Q: What is the starting design, and how does it sit?

The target, a gammaproteobacterial N-acetyltransferase: MDYSPLAPLKTPLANKFYASEKARAKARNNELIWVAKFQHTIVACAKLSPVDNHWLLTGVHVCSAYRQQGIAQRLITLLCQEQPIIYTFALSHLAGFYQHLGFQHIKPQQLPCELAQRFNAYLKQGRKIIVMIKE

The starting minibinder: VKIYKKRIRYDGEDITLYLVELGSPKALVLRVEFDDDDYFLMKAEPDGDYYRLTDRNGNTYSLPASAILGAVPVDPEELSEEARREILEFLRSQ

This is the structural model for those sequences.
Amino acid sequence: MDYSPLAPLKTPLANKFYASEKARAKARNNELIWVAKFQHTIVACAKLSPVDNHWLLTGVHVCSAYRQQGIAQRLITLLCQEQPIIYTFALSHLAGFYQHLGFQHIKPQQLPCELAQRFNAYLKQGRKIIVMIKE
Amino acid sequence: VKIYKKRIRYDGEDITLYLVELGSPKALVLRVEFDDDDYFLMKAEPDGDYYRLTDRNGNTYSLPASAILGAVPVDPEELSEEARREILEFLRSQ
Repeated sequence: MDYSPLAPLKTPLANKFYASEKARAKARNNELIWVAKFQHTIVACAKLSPVDNHWLLTGVHVCSAYRQQGIAQRLITLLCQEQPIIYTFALSHLAGFYQHLGFQHIKPQQLPCELAQRFNAYLKQGRKIIVMIKE
Repeated sequence: VKIYKKRIRYDGEDITLYLVELGSPKALVLRVEFDDDDYFLMKAEPDGDYYRLTDRNGNTYSLPASAILGAVPVDPEELSEEARREILEFLRSQ
């Protein structure tokens, strides 16, 4: 299993993966994107999205055949290694997973303005999410 | 249909660029192909010393024209009929 960042010109490869998996995520070429490859095929992707001056962990997706092998954990660890502060809007049932990765639950009122606006927009869509931060 | 090919080094790997010129007026599509058989398409528009590239999701990129300087013409059949048809369909969706 090979883990690597995607250079910006390779952003279409992440989107090809998400589309083939029917995942909702879409990558932009200003995001920090990491992929896991098995035998040259992308099997997982995760990214950091810039929101104002902050990093939001988004687009964590692992192909179903490769789940429960620690791949998402490895991707997130690698994505976070060079950033001092990372936010995520975690599905509420995944709080324990993110806590094991060093994320902590915080109140939405503690979010910077632009992140709070995005969180509220996701809540209006009916997502069952909480705010977490890794320092 | 005119196809120009160049191998370049990008991000520590060799990739094959196909610049495909088709239609009237002429439209340009860049096919970026990797050694592991993965690939993607971009619409290409000349812009001075650069090509402005647009992918299927609307992301934009700049490619210096020098990056494809010296690309050589190749037989259109070097790309399969399916690949050429996919390029036409890509243009229509833009």

A: All structures and binding effects here are computed, not measured. The binder lays a sheet against a helical stretch of the target. Its Tyr10, Phe34, Phe40, Met42 and Tyr61 together cover target Leu9, Lys10, Pro12 and Leu13. Binder Asp11 and Glu13 form salt bridges with target Lys10, while binder Asn59 and Thr60 hydrogen-bond to the target loop at Ala27 and Asn29. This is our first template, the best design so far, on which mutations are made.

Q: Should Asp11→Pro/Glu13→Ile/Tyr39→Phe/Asp55→Trp be avoided?

A: Yes, predicted binding drops sharply. The mutant removes the acids paired with target Lys10 and puts a bulky ring where Asp55 met target Pro12. It has no reliable pose, so the cause stays open.

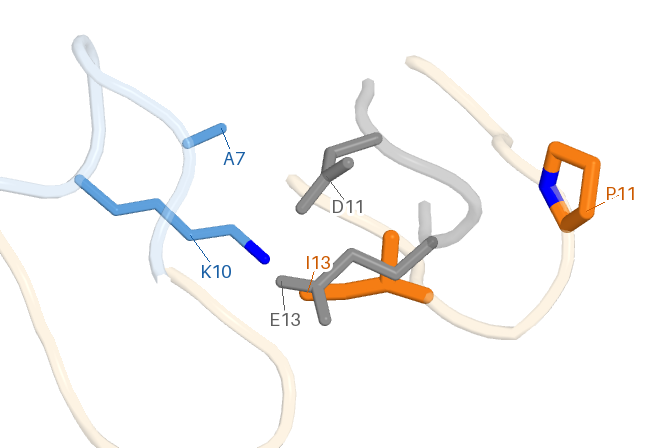
Asp11→Pro and Glu13→Ile overlaid on the earlier pose near target Ala7 and Lys10, with old side chains gray, new ones orange and target residues blue. Dashes in these pictures mark polar contacts in a single prediction; the discussion ignores those that don't recur across predictions.

Q: Is Glu13→Asn/Phe40→Val/Ala65→Arg worse at binding than the template?

A: No, it is predicted to be better, and becomes the template. Position 13 gives up its salt bridge to target Lys10, but binder Asp36 gains one. The smaller Val40, on strand 4, still covers target Pro12 and Leu13, and binder Phe34 shifts from target Leu13 to Leu9. Arg65 makes no lasting contact. The face may settle more snugly, though no mutation can be credited alone.

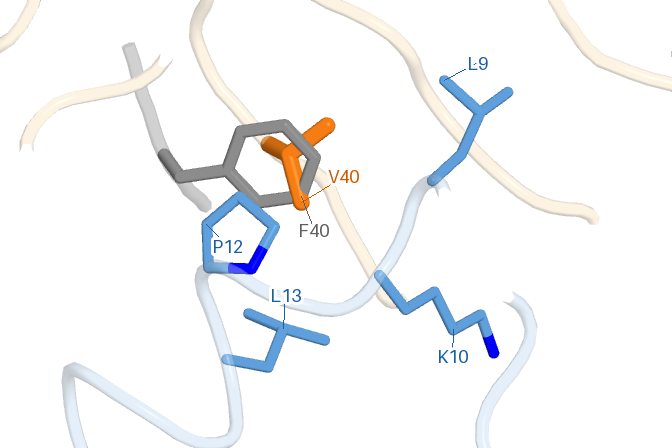
Phe40→Val beside target Leu9, Lys10, Pro12 and Leu13.

Q: What does Tyr39→His/Val40→Phe/Tyr61→His do to affinity?

A: It greatly reduces predicted affinity. Both histidines keep their predecessors' contacts, and Phe40 even adds target Leu9 and Lys10, so lost contacts don't explain it. The ring at 40 may crowd the interface, or polar His61 may cover target Leu9 less well.

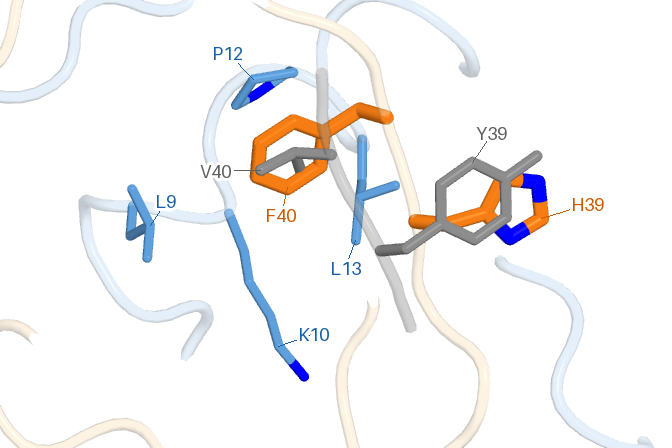
Val40→Phe and Tyr39→His near target Leu9, Lys10, Pro12 and Leu13.

Q: Up, down or flat: binding after Asp36→Tyr/Asp38→Glu/Tyr39→Leu?

A: Down, in the prediction. Glu38 preserves the salt bridges to target Lys10 and Lys37, and Leu39 still grazes target Leu13. Tyr36, in a loop, trades its salt bridge with target Lys10 for contact with His40, and that lost charge pair is a plausible cost.

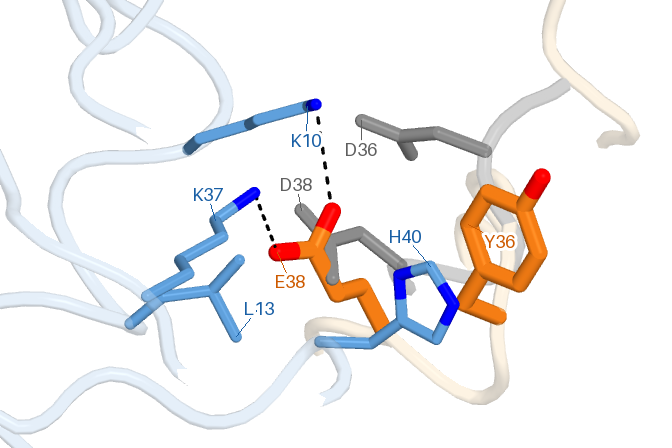
Asp38→Glu and Asp36→Tyr with target Lys10, Leu13, Lys37 and His40.

Q: How would you classify binding after Phe34→Val/Asp36→Trp/Asp38→Lys: increased, decreased or unchanged?

A: Decreased, by a large computed margin. Val34, on strand 3, no longer reaches target Leu9 or Lys10. Trp36 rests against target Lys37 and His40, but the salt bridges from 36 and 38 are gone, and Lys38 brings positive charge toward the target's lysines. New contacts elsewhere apparently don't compensate.

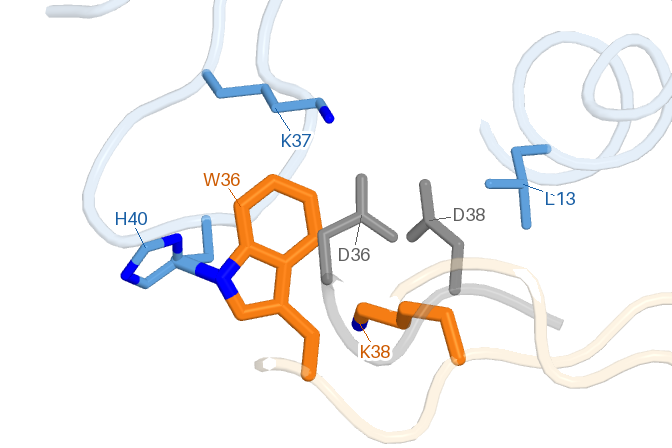
Asp36→Trp and Asp38→Lys near target Leu13, Lys37 and His40, with the old binder overlaid on the new pose.

Q: Would Val1→Met/Tyr10→Phe/Tyr39→Ser/Tyr61→Trp be preferred over the template?

A: Yes, it is expected to bind better, and is the new template. Trp61, on strand 6, keeps target Leu9 and Asn29 and adds Pro12. Phe10 stays on target Leu9, now joined by binder Asn13 and Ile15. Ser39 only brushes the target, and Met1 has no stable contact. Fuller burial of the nonpolar Leu9 and Pro12 is a likely reason, although the mutations aren't separated.

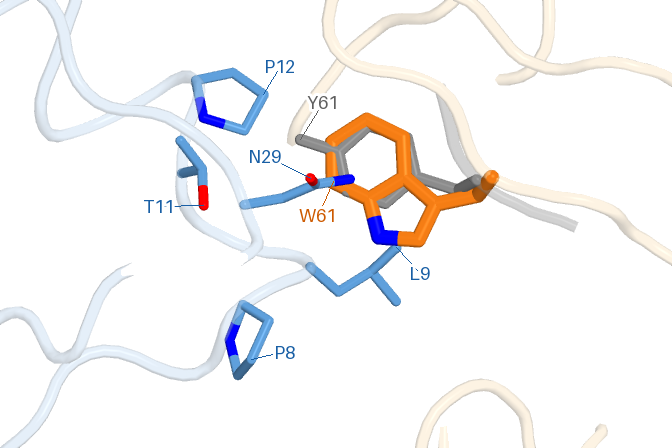
Tyr61→Trp among target Pro8, Leu9, Thr11, Pro12 and Asn29.

Q: Should Phe34→Trp/Met42→Gln/Asn59→Leu be avoided?

A: Yes, modelled binding falls steeply, with no dependable pose. Phe34 and Met42 both lay against target Leu9, where extra bulk or polarity may fit badly. Leucine also lacks the amide with which Asn59 can hydrogen-bond to the backbone of target Ala27 and Asn29.

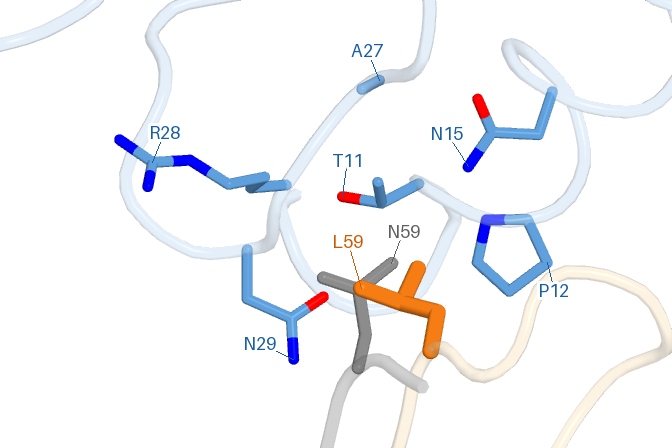
Asn59→Leu by target Ala27, Arg28 and Asn29.

Q: Is Val32→Ile/Phe34→Glu/Asp38→Leu worse than the template?

A: Yes, it is predicted to be far worse. Ile32 gains target Lys10, but Glu34 loses the ring's contacts, and binder Ile15 and Met42 leave target Leu9. Leu38 still touches target Lys10 and Leu13 but cannot form salt bridges. Both nonpolar cover and charge pairing appear to suffer.

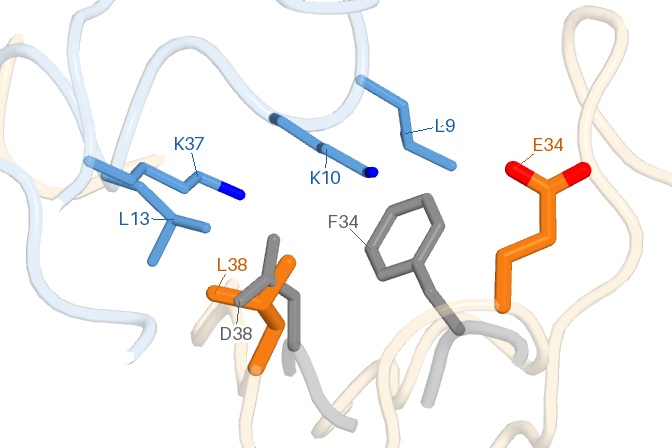
Asp38→Leu and Phe34→Glu with target Leu9, Lys10, Leu13 and Lys37.

Q: What happens to affinity with Asp38→Glu/Val40→Met/Asn59→Asp?

A: Predicted affinity falls a long way, and the pose is too uncertain to read. Met40 needs more room than valine beside target Pro12 and Leu13, and Asp59 cannot donate a side-chain hydrogen bond to a backbone carbonyl. Either might matter.

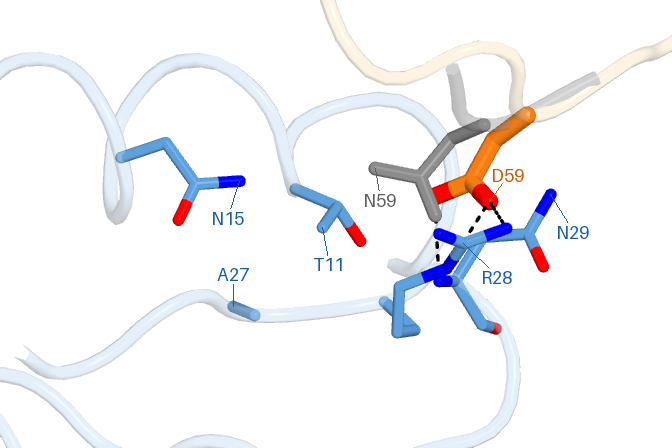
Asn59→Asp near target Ala27, Arg28 and Asn29.

Q: Up, down or flat after Asp11→Glu/Phe34→Met/Asp55→Gln/Asn59→Tyr?

A: Far down in predicted binding, and the binder docks differently. Tyr59 leaves the target's Ala27 loop for Pro5, Leu32 and Trp34, while Gln55 moves from target Pro12 to Pro8. Glu11 pairs with target Lys16, and Met34 spreads toward target Asn29. These contacts belong to another pose, so they say little about the original fit.

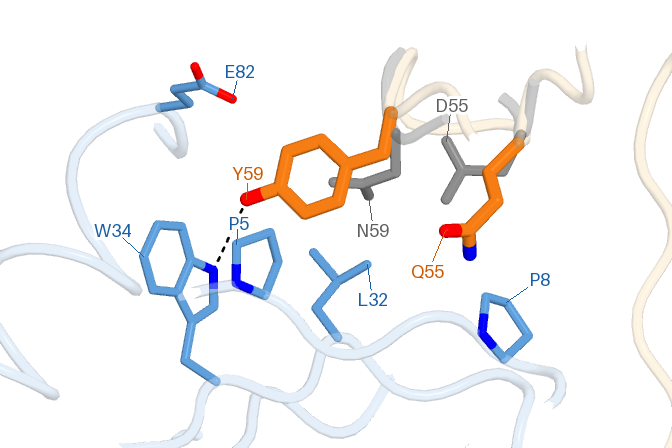
Asn59→Tyr and Asp55→Gln near target Pro5, Pro8, Leu32 and Trp34, with the old binder overlaid on the new pose.

Q: Is binding increased, decreased or unchanged by Asp11→Glu/Phe34→Ile/Asp55→Asn/Thr60→Ser?

A: It is computed to be greatly decreased, without a trustworthy pose. Most of these swaps are conservative, but branched Ile34 may not replace the flat ring against target Leu9 and Lys10. That remains a guess.

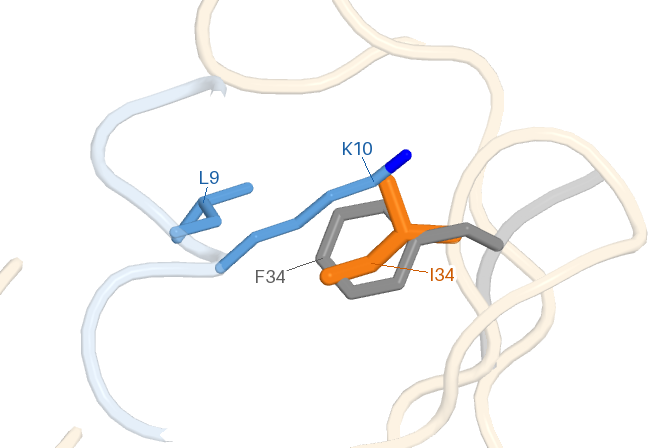
Phe34→Ile beside target Leu9 and Lys10.

Q: Would Ala27→Ser/Arg31→His/Thr60→Val be preferred over the template?

A: No, they are predicted to bind about equally, so the template stays. Binder positions 27 and 31 have no persistent target contact before or after. Val60 keeps the hydrogen bond to target Asn29, which uses the binder's backbone and so needs no threonine hydroxyl.

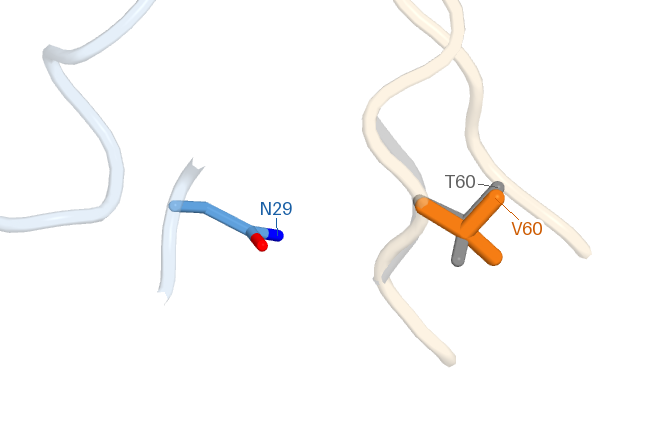
Thr60→Val next to target Asn29.

Q: Should Asn13→Asp/Val32→Leu/Phe34→Leu/Asp55→Ala be avoided?

A: Yes, expected binding is much weaker, and no convincing pose emerges. Asp13 puts a charge where asparagine touched target Leu9, Leu34 removes the ring from that same patch, and Ala55 offers target Pro12 less surface. Their shares can't be separated.

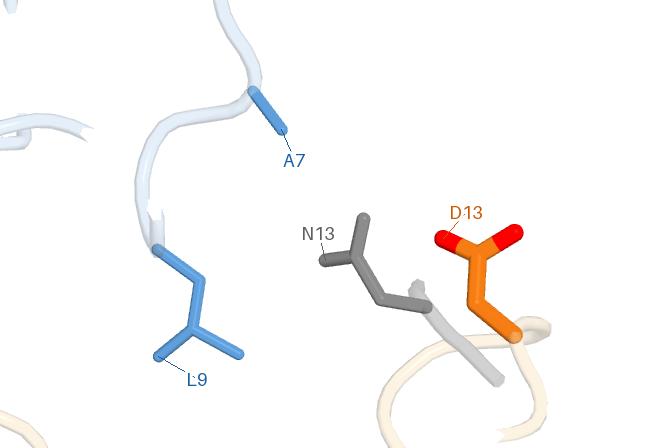
Asn13→Asp overlaid on the earlier pose near target Ala7 and Leu9.

Q: Is Met42→Leu/Leu69→Asp/Pro76→Phe worse than the template?

A: No, they are comparable in predicted binding, and the template is kept. Leu42 only skims target Leu9 and Pro12, and binder Asn13 slips off Leu9. The loop positions 69 and 76 make no regular target contact. Position 42 seems to tolerate another nonpolar side chain.

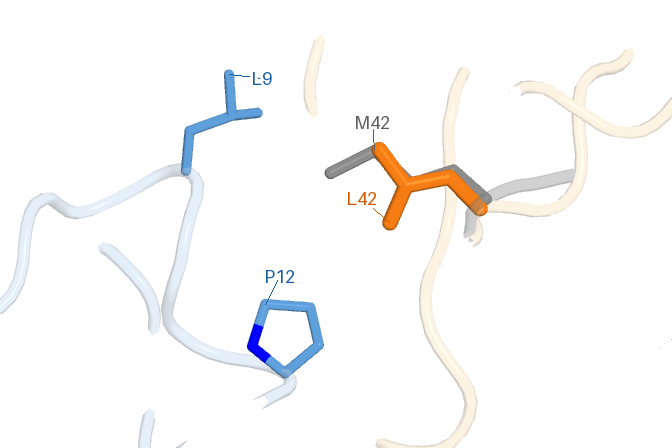
Met42→Leu near target Leu9 and Pro12.

Q: What does Phe10→Gln/Ser39→Glu/Val40→Asp do to affinity?

A: It cuts predicted affinity heavily and leaves the pose unresolved. Phe10 covered target Leu9, and Val40 covered target Pro12 and Leu13. Burying polar or charged replacements there would mean shedding water with little in return, a likely penalty.

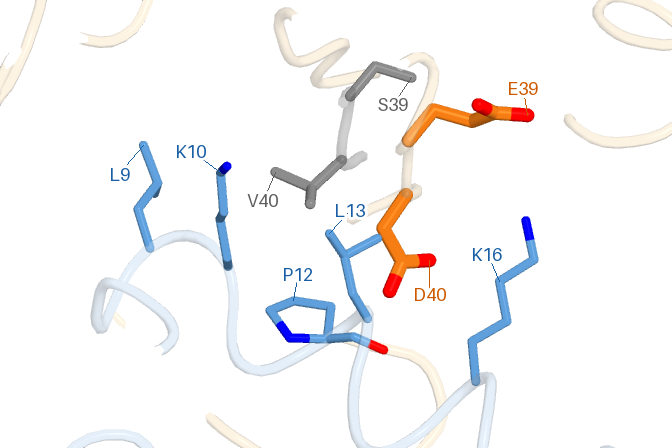
Val40→Asp and Ser39→Glu near target Pro12, Leu13 and Lys16.

Q: Up, down or flat after Phe34→Met/Met42→Leu/Asn59→Asp?

A: Well down, as modelled. Met34 still meets target Leu9 and Lys10, but binder Asn13 and Ile15 lose Leu9. Asp59 gains a salt bridge to target Arg28 while losing the hydrogen bond to Ala27's backbone. Since Leu42 was tolerated earlier, suspicion falls on positions 34 and 59.

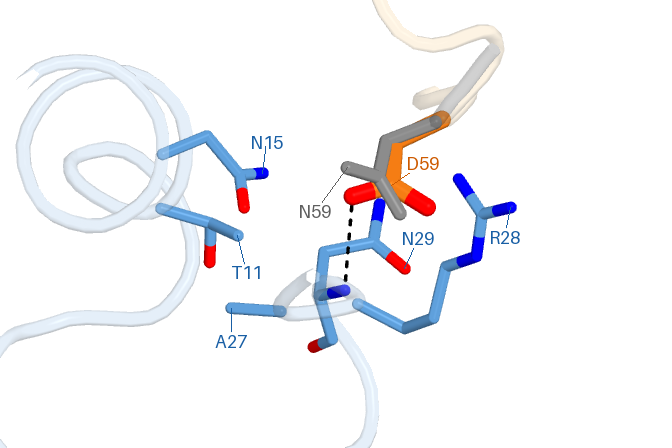
Asn59→Asp with target Ala27, Arg28 and Asn29.

Q: How would you classify Ile15→Val/Asp38→Tyr/Trp61→Tyr?

A: Predicted binding is strongly decreased. The shorter Val15 loses target Leu9, as does binder Met42, and Tyr61 loses target Pro12. Tyr38 hydrogen-bonds to the backbone of target His40 but forfeits the salt bridges to Lys10 and Lys37, probably a poor exchange.

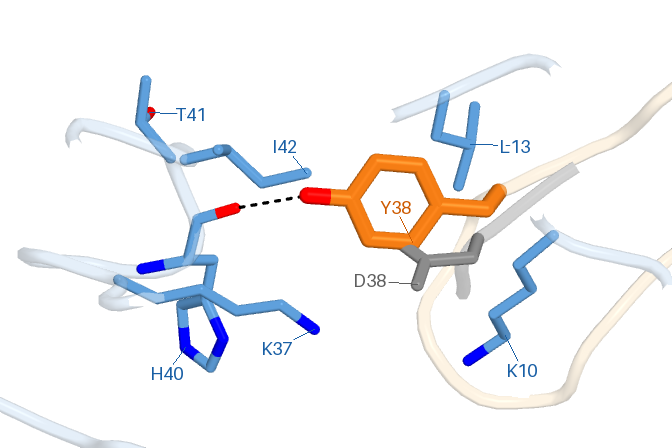
Asp38→Tyr among target Lys10, Leu13, Lys37 and His40.

Q: Would Phe10→Leu/Val40→Phe/Asn57→Tyr/Asn59→Glu be preferred over the template?

A: No, the template is predicted to bind far better. Leu10 keeps target Leu9, and Tyr57 adds target Lys16 and Lys26. Phe40 reaches target Leu9 while binder Met42 loses it, which may reflect crowding. Glu59 pairs with target Arg28 but, like aspartate, drops the bond to Ala27. New contacts need not mean a better fit.

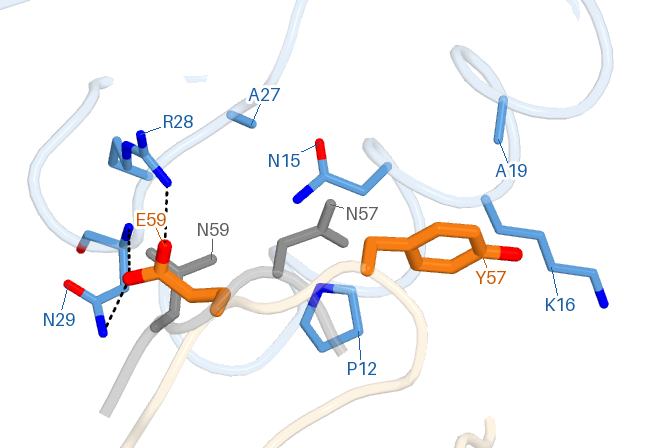
Asn59→Glu and Asn57→Tyr near target Asn15, Lys16, Ala27, Arg28 and Asn29.

Q: Should Phe10→Leu/Asp11→Glu/Asn13→Asp/Trp61→Tyr be avoided?

A: Yes, computed binding drops. Leu10 now only grazes target Leu9, binder Asp13 and Ile15 lose it, and Glu11 just brushes target Pro8. Tyr61 gives up target Pro12, and binder Asn59 lets go of target Asn29. Thinner cover of the nonpolar patch may be the cause.

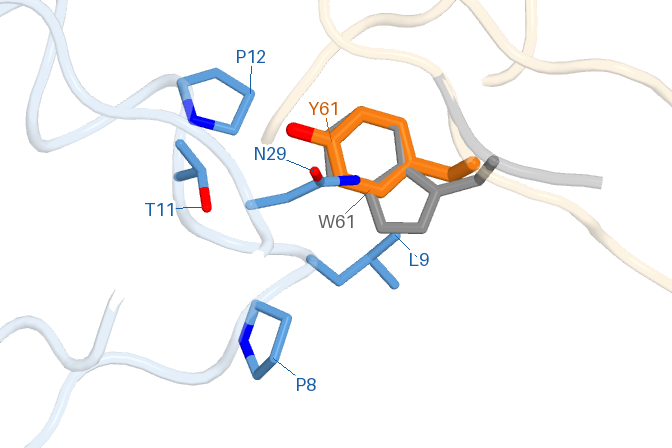
Trp61→Tyr beside target Leu9, Pro12 and Asn29.

Q: Which design is best overall?

A: The template carrying Val1→Met/Tyr10→Phe/Glu13→Asn/Tyr39→Ser/Phe40→Val/Tyr61→Trp/Ala65→Arg. It is predicted to bind far better than the starting design, with a confidently modelled interface.

Its sequence: MKIYKKRIRFDGNDITLYLVELGSPKALVLRVEFDDDDSVLMKAEPDGDYYRLTDRNGNTWSLPRSAILGAVPVDPEELSEEARREILEFLRSQ

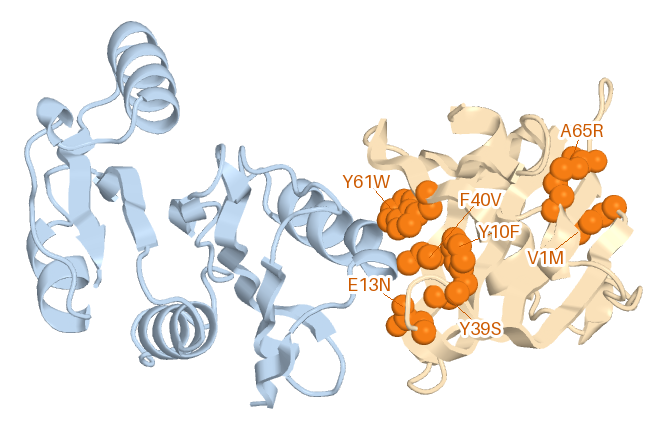
The final complex, with the target pale blue, the binder pale orange and side chains that differ from the start as orange spheres.

Q: What does this target want from a binder?

A: The predictions favor close nonpolar cover of target Leu9, Pro12 and Leu13. On the binder, that means aromatic Phe10, Phe34 and Trp61, with Ile15, a compact Val40, and methionine or leucine at 42. Uncharged Asn13 borders this patch.

On one side, they favor acids at binder 36 and 38, facing target Lys10 and Lys37. On the other, they favor binder Asn59 hydrogen-bonding to the backbone of target Ala27 and Asn29. Position 60 bonds through its own backbone and accepts threonine or valine.

They disfavor replacing Phe34, enlarging or charging position 40, shrinking Trp61, removing the acids at 36 and 38, and trading Asn59 for a salt bridge to target Arg28. Because the mutations came in groups, each of these preferences is an inference from shared outcomes.